A nanobody against a Rotaria DUF4476 domain

The starting design was a 118-residue nanobody seated against a largely helical surface of a DUF4476 domain-containing protein from Rotaria. All structures and effects on binding described here were computed, and none was tested by experiment.

Target sequence: MNSMAFDSLVDSVNETGFSNDRVDIIKTTISAAGIVSPSQVAQLLDLIQFSDGKLEVAKWAFDYIHYYDRALYPSVVGKALPFSDAKAELNEHIRRY

Starting nanobody: QVQLVESGGGLVQPGGSLRLSCAASGFTFKILLANWYRQVPGQGLEWVTSIFIKGVALYADSVKGRFTVSRDNPKSTVSLQMNSLKPEDTGVYYCMALLRGTSGGFHWGQGTQVTVSS

A model of the two together, with the target as the first chain:
């Protein structure tokens, strides 16, 4: 998404206290913008407090990654996931595409 | 429980204008993100526009240049100015917002009908 929209999303997430609300605002904004980069997703995952919320966003956002950037997703976004089972679940999700 | 209330819908001729409003009932809350969706007859919900905490707005391609979303933070309201209305804009318009200090994610309004017809 463009840098102005991304910076505004980050500002709104930082004003949001509850982890579930952070996940909701991120998912809604990615859907509204229609496109997000792997780097932007990785940064947004760092704003989510819990691993299940990080994984939920990581799986959700893949539909909004430009086709030519999708090869970077496991390495860029997977690095922001704290646990090997979360990384494995993301890779299985991606394999279905 | 916080409720969002939409107002300003109605019947208008093609090329006309309407201004929709969305406000939380009972209390003044800081709006972290607000969205407008519309339900067109026979179709699913369509995203129309979003406005962020600092006033930056995103628009669907179908409404860009015709619709303007704005917010009045002291009044905890969001408005949608709809200009150059087309029959394709007919539908029920819903406000959805994330409010600081509330639980349970996004809050929805009940919708307001917009009809663009000769």
């Amino acid at each position: 998404m463009n840098s102005m929209a991304f910076d505004s999303l980050v500002d709104s997430v930082n004003e949001t206290g509850f982890s579930n609300d952070r996940v909701d605002i991120i998912k809604t904004t990615i859907s509204a913008a229609g496109i997000v980069s792997p780097s932007q997703v990785a940064q947004l995952l760092d704003l989510i407090q819990f691993s299940d919320g990080k994984l939920e966003v990581a799986k959700w956002a893949f539909d909004y990654i430009h086709y030519y950037d999708r090869a970077l997703y496991p390495s860029v976004v997977g690095k922001a996931l704290p646990f090997s089972d979360a990384k494995a679940e993301l890779n299985e999700h991606i394999r279905r595409y | 429980q916080v409720q969002l209330v939409e107002s300003g819908g109605g019947l208008v001729q093609p090329g006309g204008s309407l201004r929709l409003s969305c406000a939380a009932s009972g209390f003044t809350f800081k709006i972290l993100l607000a969205n407008w969706y519309r339900q067109v007859p026979g179709q699913g919900l369509e995203w129309v526009t979003s406005i962020f905490i600092k006033g930056v707005a995103l628009y669907a391609d179908s409404v860009k240049g015709r619709f303007t979303v704005s917010r009045d933070n002291p009044k905890s309201t969001v408005s949608l100015q709809m200009n150059s209305l087309k029959p394709e804009d007919t539908g029920v318009y819903y406000c959805m917002a994330l409010l600081r200090g509330t639980s349970g994610g996004f809050h929805w309004g009940q919708g307001t009908q917009v009809t663009v017809s000769s």

Residues are numbered sequentially along each chain, without an antibody numbering scheme. In the binder's CDR1, Leu32 lay against target Glu15 and Thr16 and made a backbone hydrogen bond to Ser12, while Leu33 met Ile25. In CDR2, Phe52 rested on target Ser8, Leu9 and Thr29, Ile53 and Lys54 engaged Asp11, and Val56 and Leu58 covered Met4, Ala5 and Ala33. In CDR3, Leu98 and Phe106 shared target Ile25, Arg100 paired with Glu15, and the Gly105 backbone bonded to Asp21. Framework Trp47 leaned on target Ala32.

Each variant carried mutations in the binder and was compared with the baseline, the best design up to that point.

With leucine 32 mutated to glutamine, predicted binding was worse. The variant could not be placed reliably on the target, so its contacts were unknown. Glutamine can still make the backbone bond to target Ser12, which suggests that the cost lay in putting a polar amide where leucine had covered Glu15 and Thr16.

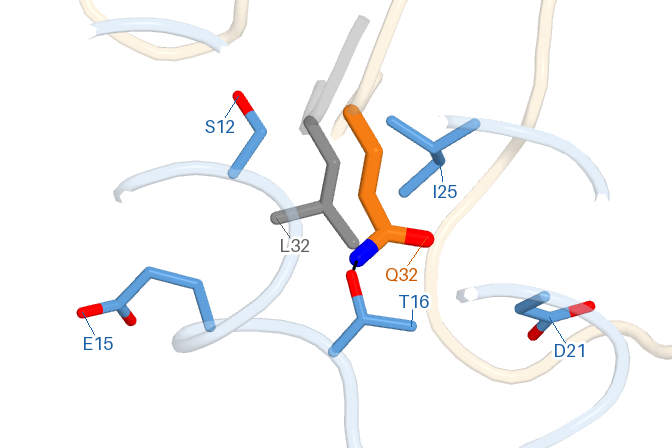
Leucine 32 to glutamine near target Ser12, Glu15 and Thr16, with the old side chain gray, the new one orange and target residues blue. In every panel, a dashed line is a polar contact in that particular model; the text counts only contacts that most of the models share.

The variant combining serine 103 to proline with phenylalanine 106 to leucine showed reduced predicted binding. Its position on the target was uncertain. Ser103 had made no lasting contact, whereas Phe106 had spanned target Asp24, Ile25 and Thr28. Either a smaller side chain there or a loop constrained by proline could have been responsible.

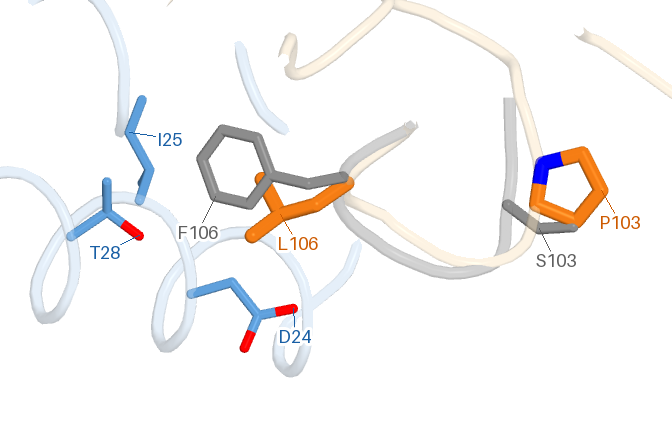
Serine 103 to proline and phenylalanine 106 to leucine, overlaid on the earlier pose beside target Asp24, Ile25 and Thr28.

The threonine 102 to serine form was predicted to grip the target about as tightly as the baseline. Threonine had only grazed target Phe18, and serine only grazed Asp21, so the lost methyl group apparently mattered little. The starting design remained the baseline.

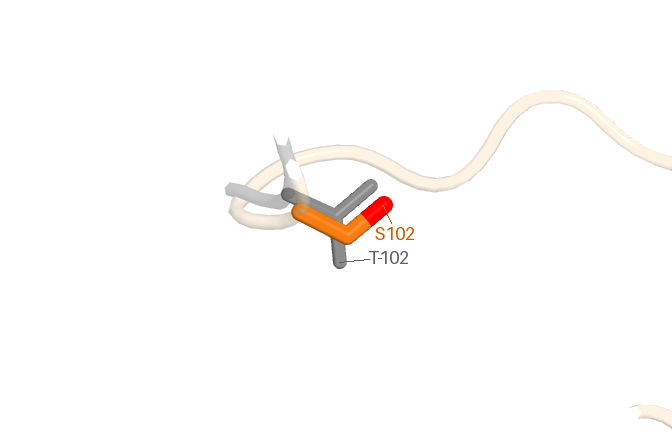
Threonine 102 to serine, with no target residue near enough to draw.

Relative to the baseline, leucine 98 to phenylalanine was predicted to bind better. Leucine had contacted target Asp21 and Ile25, while the ring lay across Asp24, Ile25 and Thr28, displacing binder Phe106 from its contacts there. A broad nonpolar face at position 98 seemed to cover this stretch of helix more effectively. This variant became the baseline.

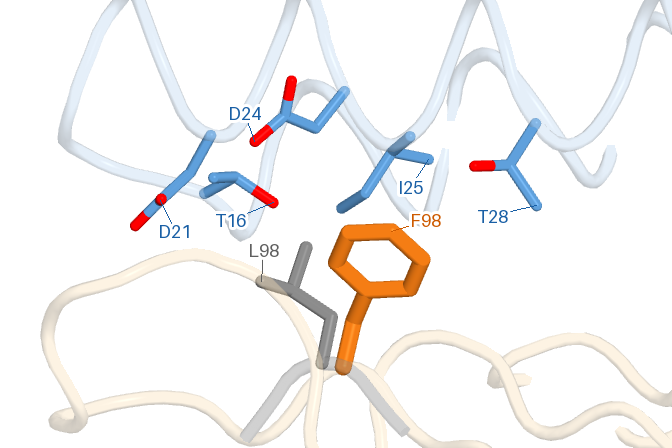
Leucine 98 to phenylalanine beside target Asp21, Asp24, Ile25 and Thr28.

Predicted binding by the leucine 58 to tyrosine variant trailed the baseline by a wide margin. No dependable bound arrangement emerged. Leucine had sat against target Ala5, and since alanine lets a partner come close to the helix backbone, there may have been too little room for a long, rigid ring.

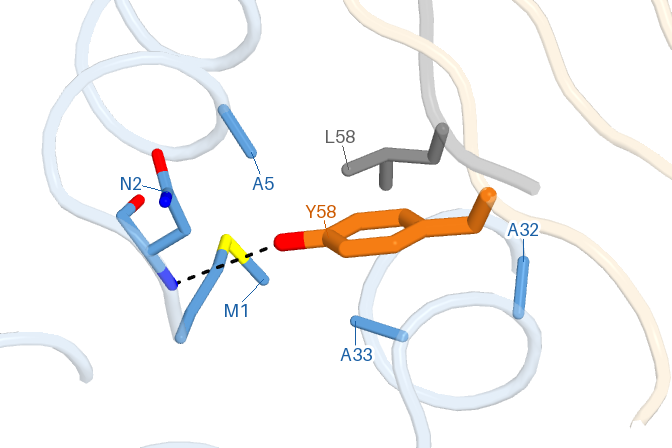
Leucine 58 to tyrosine near target Ala5, Ala32 and Ala33.

With leucine 58 changed to serine and phenylalanine 98 returned to leucine, predicted binding was far worse. Again the placement was unreliable. The reversion undid the earlier gain, and a small polar serine would probably leave target Ala5 uncovered, although the two effects could not be separated.

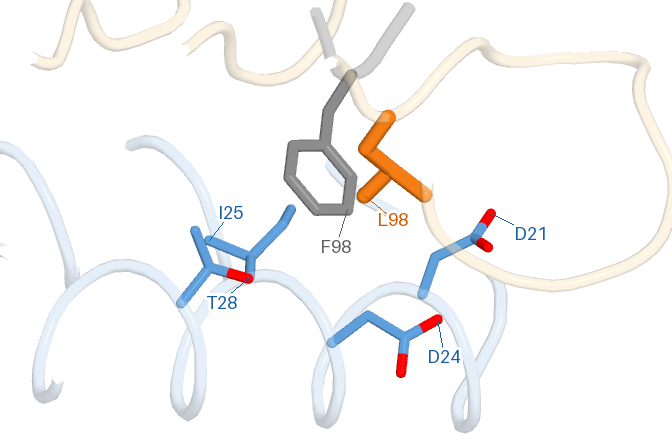
Phenylalanine 98 to leucine beside target Asp21, Asp24, Ile25 and Thr28.

The variant pairing valine 56 to arginine with phenylalanine 106 to lysine showed greatly improved predicted binding. Arginine kept valine's contacts with target Met4 and Ser8 and added a hydrogen bond to Ser8. Position 106, by now away from the interface, made no stable contact as either residue. Both mutations added positive charge, which may have suited this acidic surface, but neither was tested alone. Both entered the baseline.

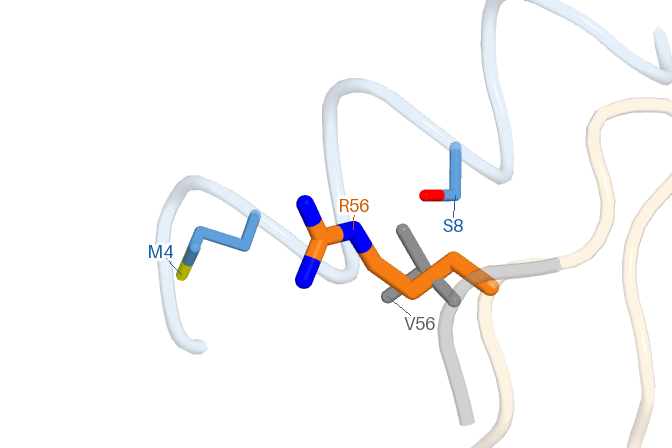
Valine 56 to arginine beside target Met4 and Ser8.

The form carrying isoleucine 53 to lysine and glycine 104 to isoleucine was predicted to grip far less tightly. Lys53 formed salt bridges with target Asp11 and Glu15, but gave up isoleucine's packing against Asp11 and Ser12 and its backbone bond to Ser12. Binder Lys54 lost Asp11, and Leu32 lost target Ile25. Position 104 merely skimmed target Asp21 throughout. Exposed salt bridges may have been a poor exchange for a close fit, though replacing glycine could also have strained CDR3.

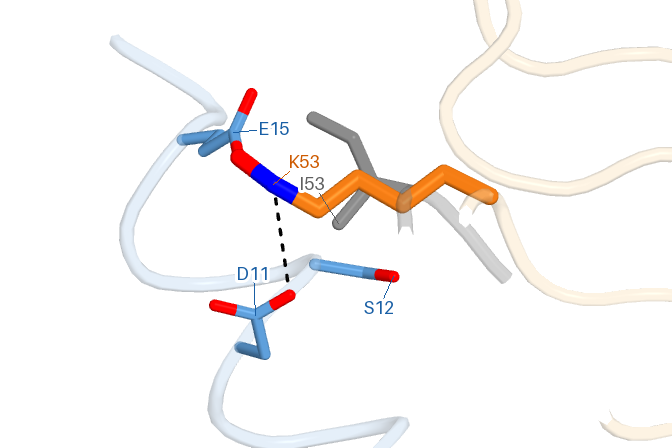
Isoleucine 53 to lysine beside target Asp11, Ser12 and Glu15.

Against the baseline, serine 50 to glycine with arginine 100 to asparagine was expected to bind worse. Glycine lost serine's faint contact with target Ala32. The short, neutral asparagine could not keep the salt bridge to target Glu15, and the bond from binder Gly105 to Asp21 also disappeared. These losses may have contributed, as may added flexibility at position 50.

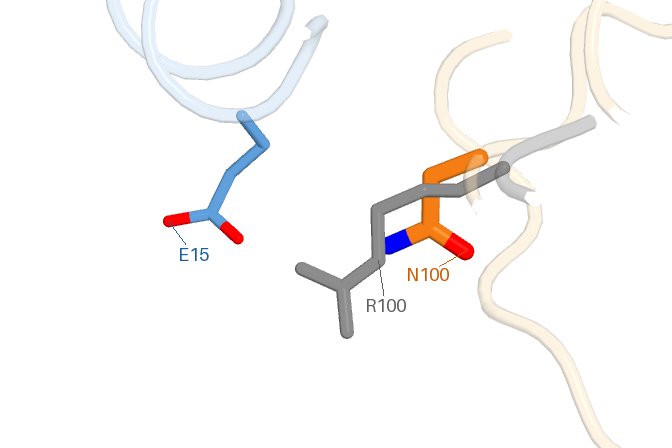
Arginine 100 to asparagine beside target Glu15.

Computed binding by the phenylalanine 98 to valine variant fell far below the baseline. Valine held target Ile25 but no longer reached Asp24 or Thr28. Binder Leu33 picked up Ile25 and Thr28, and Met96 also met Thr28, yet these neighbors apparently could not compensate for so short a side chain.

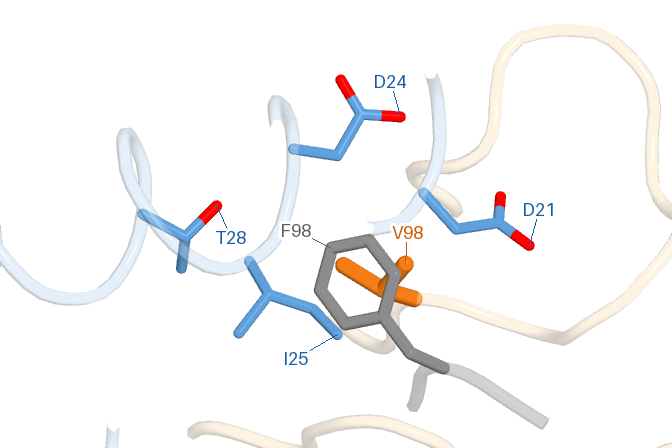
Phenylalanine 98 to valine beside target Asp24, Ile25 and Thr28.

With phenylalanine 52 changed to histidine and arginine 56 to leucine, predicted binding was much worse. Histidine stayed against target Ser8 and Thr29 and hydrogen-bonded to Thr29, but lost Leu9. Leu56 kept its packing on target Met4 and Ser8 and added Ala5, without the Ser8 hydrogen bond, while binder Leu33 gained Thr28. A polar ring withdrawing from hydrophobic Leu9 was a plausible cause, though not an isolated one.

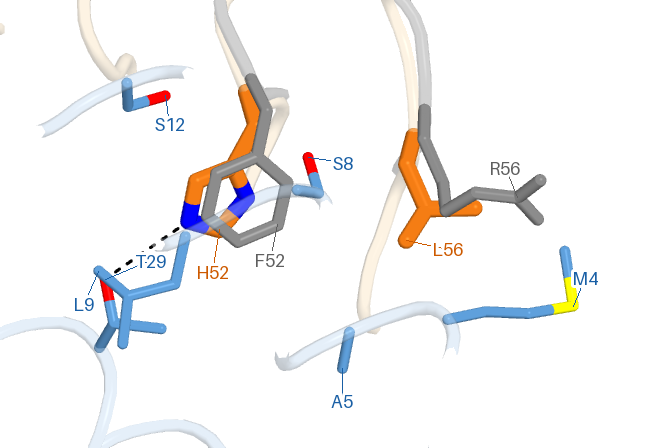
Phenylalanine 52 to histidine and arginine 56 to leucine among target Met4, Ala5, Ser8, Leu9 and Thr29.

The phenylalanine 98 to isoleucine variant showed essentially unchanged predicted binding. Isoleucine kept target Asp24 and Ile25 and let go of Thr28, while binder Leu33 settled against Ile25 and Thr28. An aromatic ring thus seemed dispensable. What phenylalanine and isoleucine shared, and leucine and valine lacked, was contact with Asp24. The baseline kept Phe98.

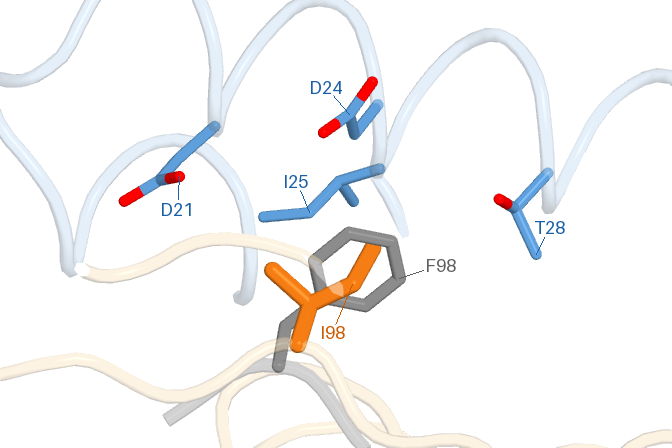
Phenylalanine 98 to isoleucine beside target Asp24, Ile25 and Thr28.

The form with phenylalanine 52 to tyrosine and glycine 105 to arginine was predicted to hold the target far more weakly. It found no trustworthy placement. Tyrosine might have pushed a hydroxyl into the snug site among target Ser8, Leu9 and Thr29, or arginine might have distorted the backbone that bonded to Asp21.

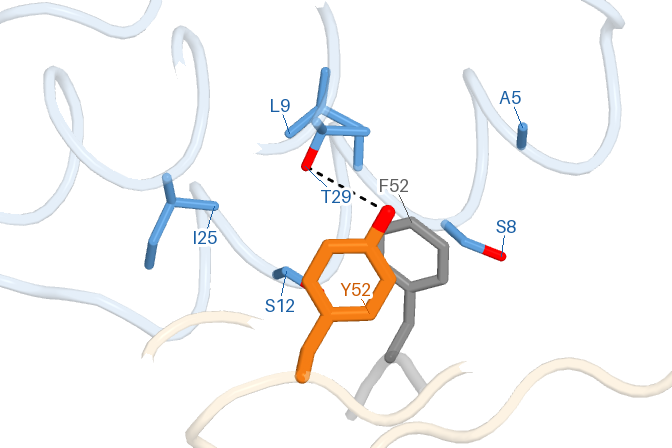
Phenylalanine 52 to tyrosine near target Ser8, Leu9 and Thr29.

Relative to the baseline, arginine 56 to threonine with glycine 105 to valine was predicted to bind worse. Threonine retained both packing and a hydrogen bond with target Ser8 but fell short of Met4. Val105 touched target Asp21 without glycine's backbone bond. Either loss could have mattered, and preserving the Ser8 bond was not enough.

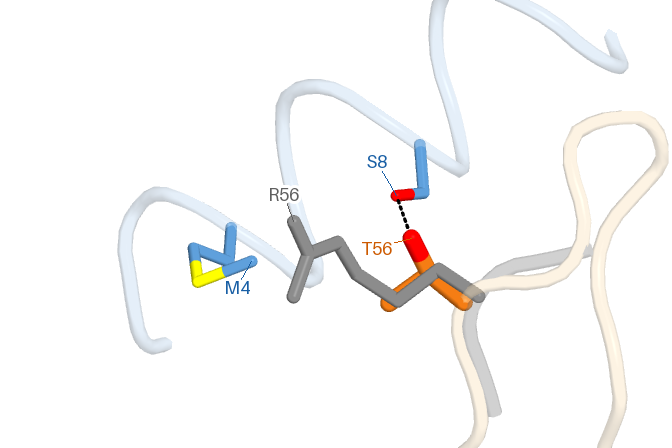
Arginine 56 to threonine beside target Met4 and Ser8.

Predicted binding by the variant with leucine 33 to tyrosine and serine 50 to leucine lagged far behind the baseline. Leu33 had only brushed target Ile25, Thr28 and Thr29, whereas tyrosine pressed on Ile25 and Thr28 and hydrogen-bonded to Thr29, including its backbone. Position 50 remained marginal. Meanwhile binder Leu32 lost Ile25, Arg56 lost its Ser8 bond, and Phe98 shifted from Thr28 toward Asp21. The added bulk seemed to buy local contacts by unsettling others.

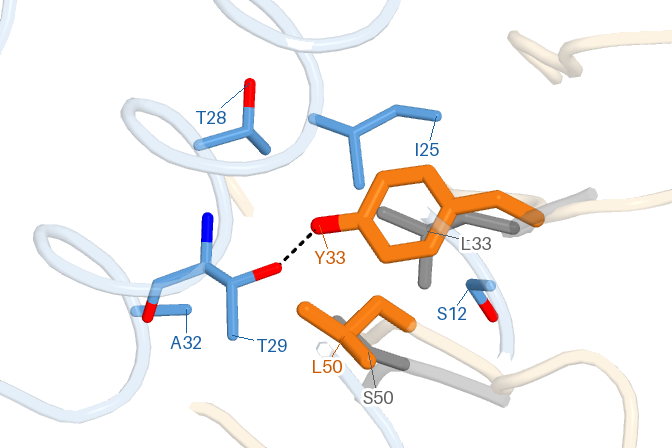
Leucine 33 to tyrosine and serine 50 to leucine near target Ile25, Thr28, Thr29 and Ala32.

With arginine 56 changed to glutamine and arginine 100 to alanine, predicted binding was about the same. Glutamine still lay along target Met4 and Ser8, but the Ser8 hydrogen bond, position 100's salt bridge to Glu15 and binder Gly105's bond to Asp21 all vanished. The contacts did not explain this tolerance, which cautioned against blaming the earlier Asn100 result on the salt bridge alone. The baseline kept both arginines.

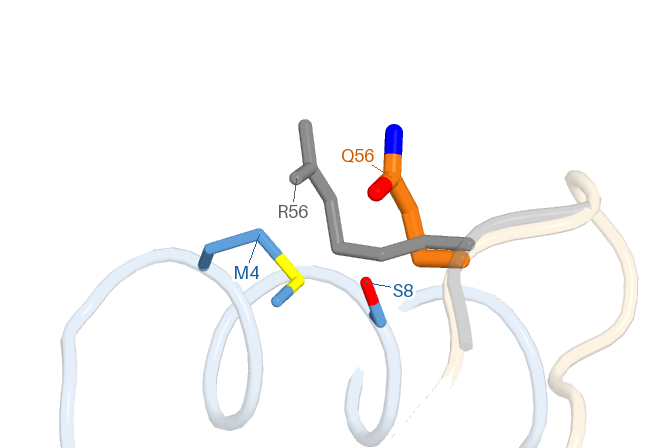
Arginine 56 to glutamine beside target Met4 and Ser8.

The variant combining arginine 56 to tyrosine with glycine 101 to threonine showed improved predicted binding. Tyrosine gave up the Ser8 hydrogen bond but spread across target Met4, Ala5 and Ser8. Thr101 lightly touched target Phe18, where glycine had made no lasting contact, and binder Phe98 lost Thr28. The ring's broad face may have helped, or threonine may have steadied CDR3. Both mutations were kept.

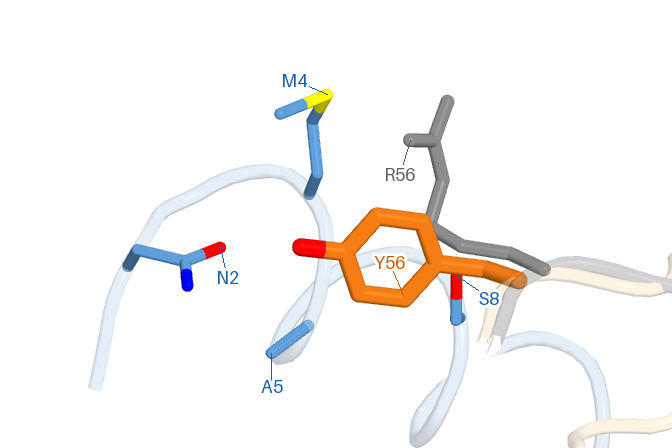
Arginine 56 to tyrosine beside target Asn2, Met4, Ala5 and Ser8.

This was the best design overall. It differed from the start by Tyr56, Phe98, Thr101 and Lys106, and was predicted to bind far better, with a confidently modeled interface.

Final nanobody: QVQLVESGGGLVQPGGSLRLSCAASGFTFKILLANWYRQVPGQGLEWVTSIFIKGYALYADSVKGRFTVSRDNPKSTVSLQMNSLKPEDTGVYYCMAFLRTTSGGKHWGQGTQVTVSS

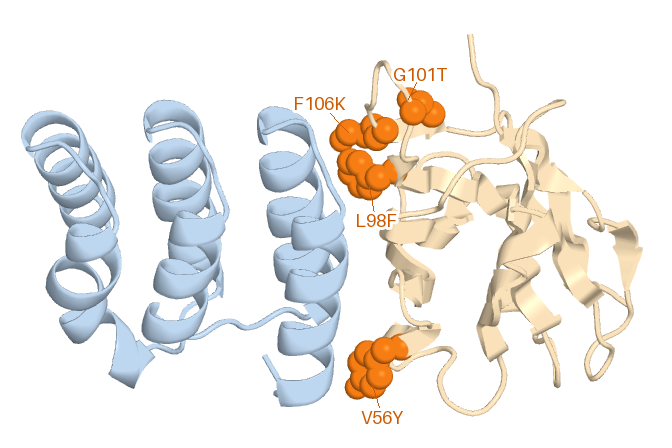
The final complex, with the target pale blue, the binder pale orange and the changed side chains as orange spheres.

The predictions favored close, mostly nonpolar coverage of the target's helices. Binder position 98 did best with phenylalanine or isoleucine reaching target Asp24 and Ile25. Position 56 accepted arginine, glutamine or tyrosine lying along target Met4 and Ser8, with the hydrogen bond apparently optional, though it was never changed alone. Leucine was preferred at position 32, over target Glu15 and Thr16, and at position 58, against Ala5. Paired mutations gave weaker support for keeping binder Phe52 on Leu9, Ile53 on Ser12, a modest Leu33 and a flexible Gly105.

Around this core, binder Lys54 paired with target Asp11, and Lys30 and Arg100 with Glu15, although Arg100 appeared replaceable. The predictions disfavored valine at position 98, tyrosine at 58 and glutamine at 32, and more tentatively any added bulk, hydrogen bond or salt bridge that came at the expense of the existing fit.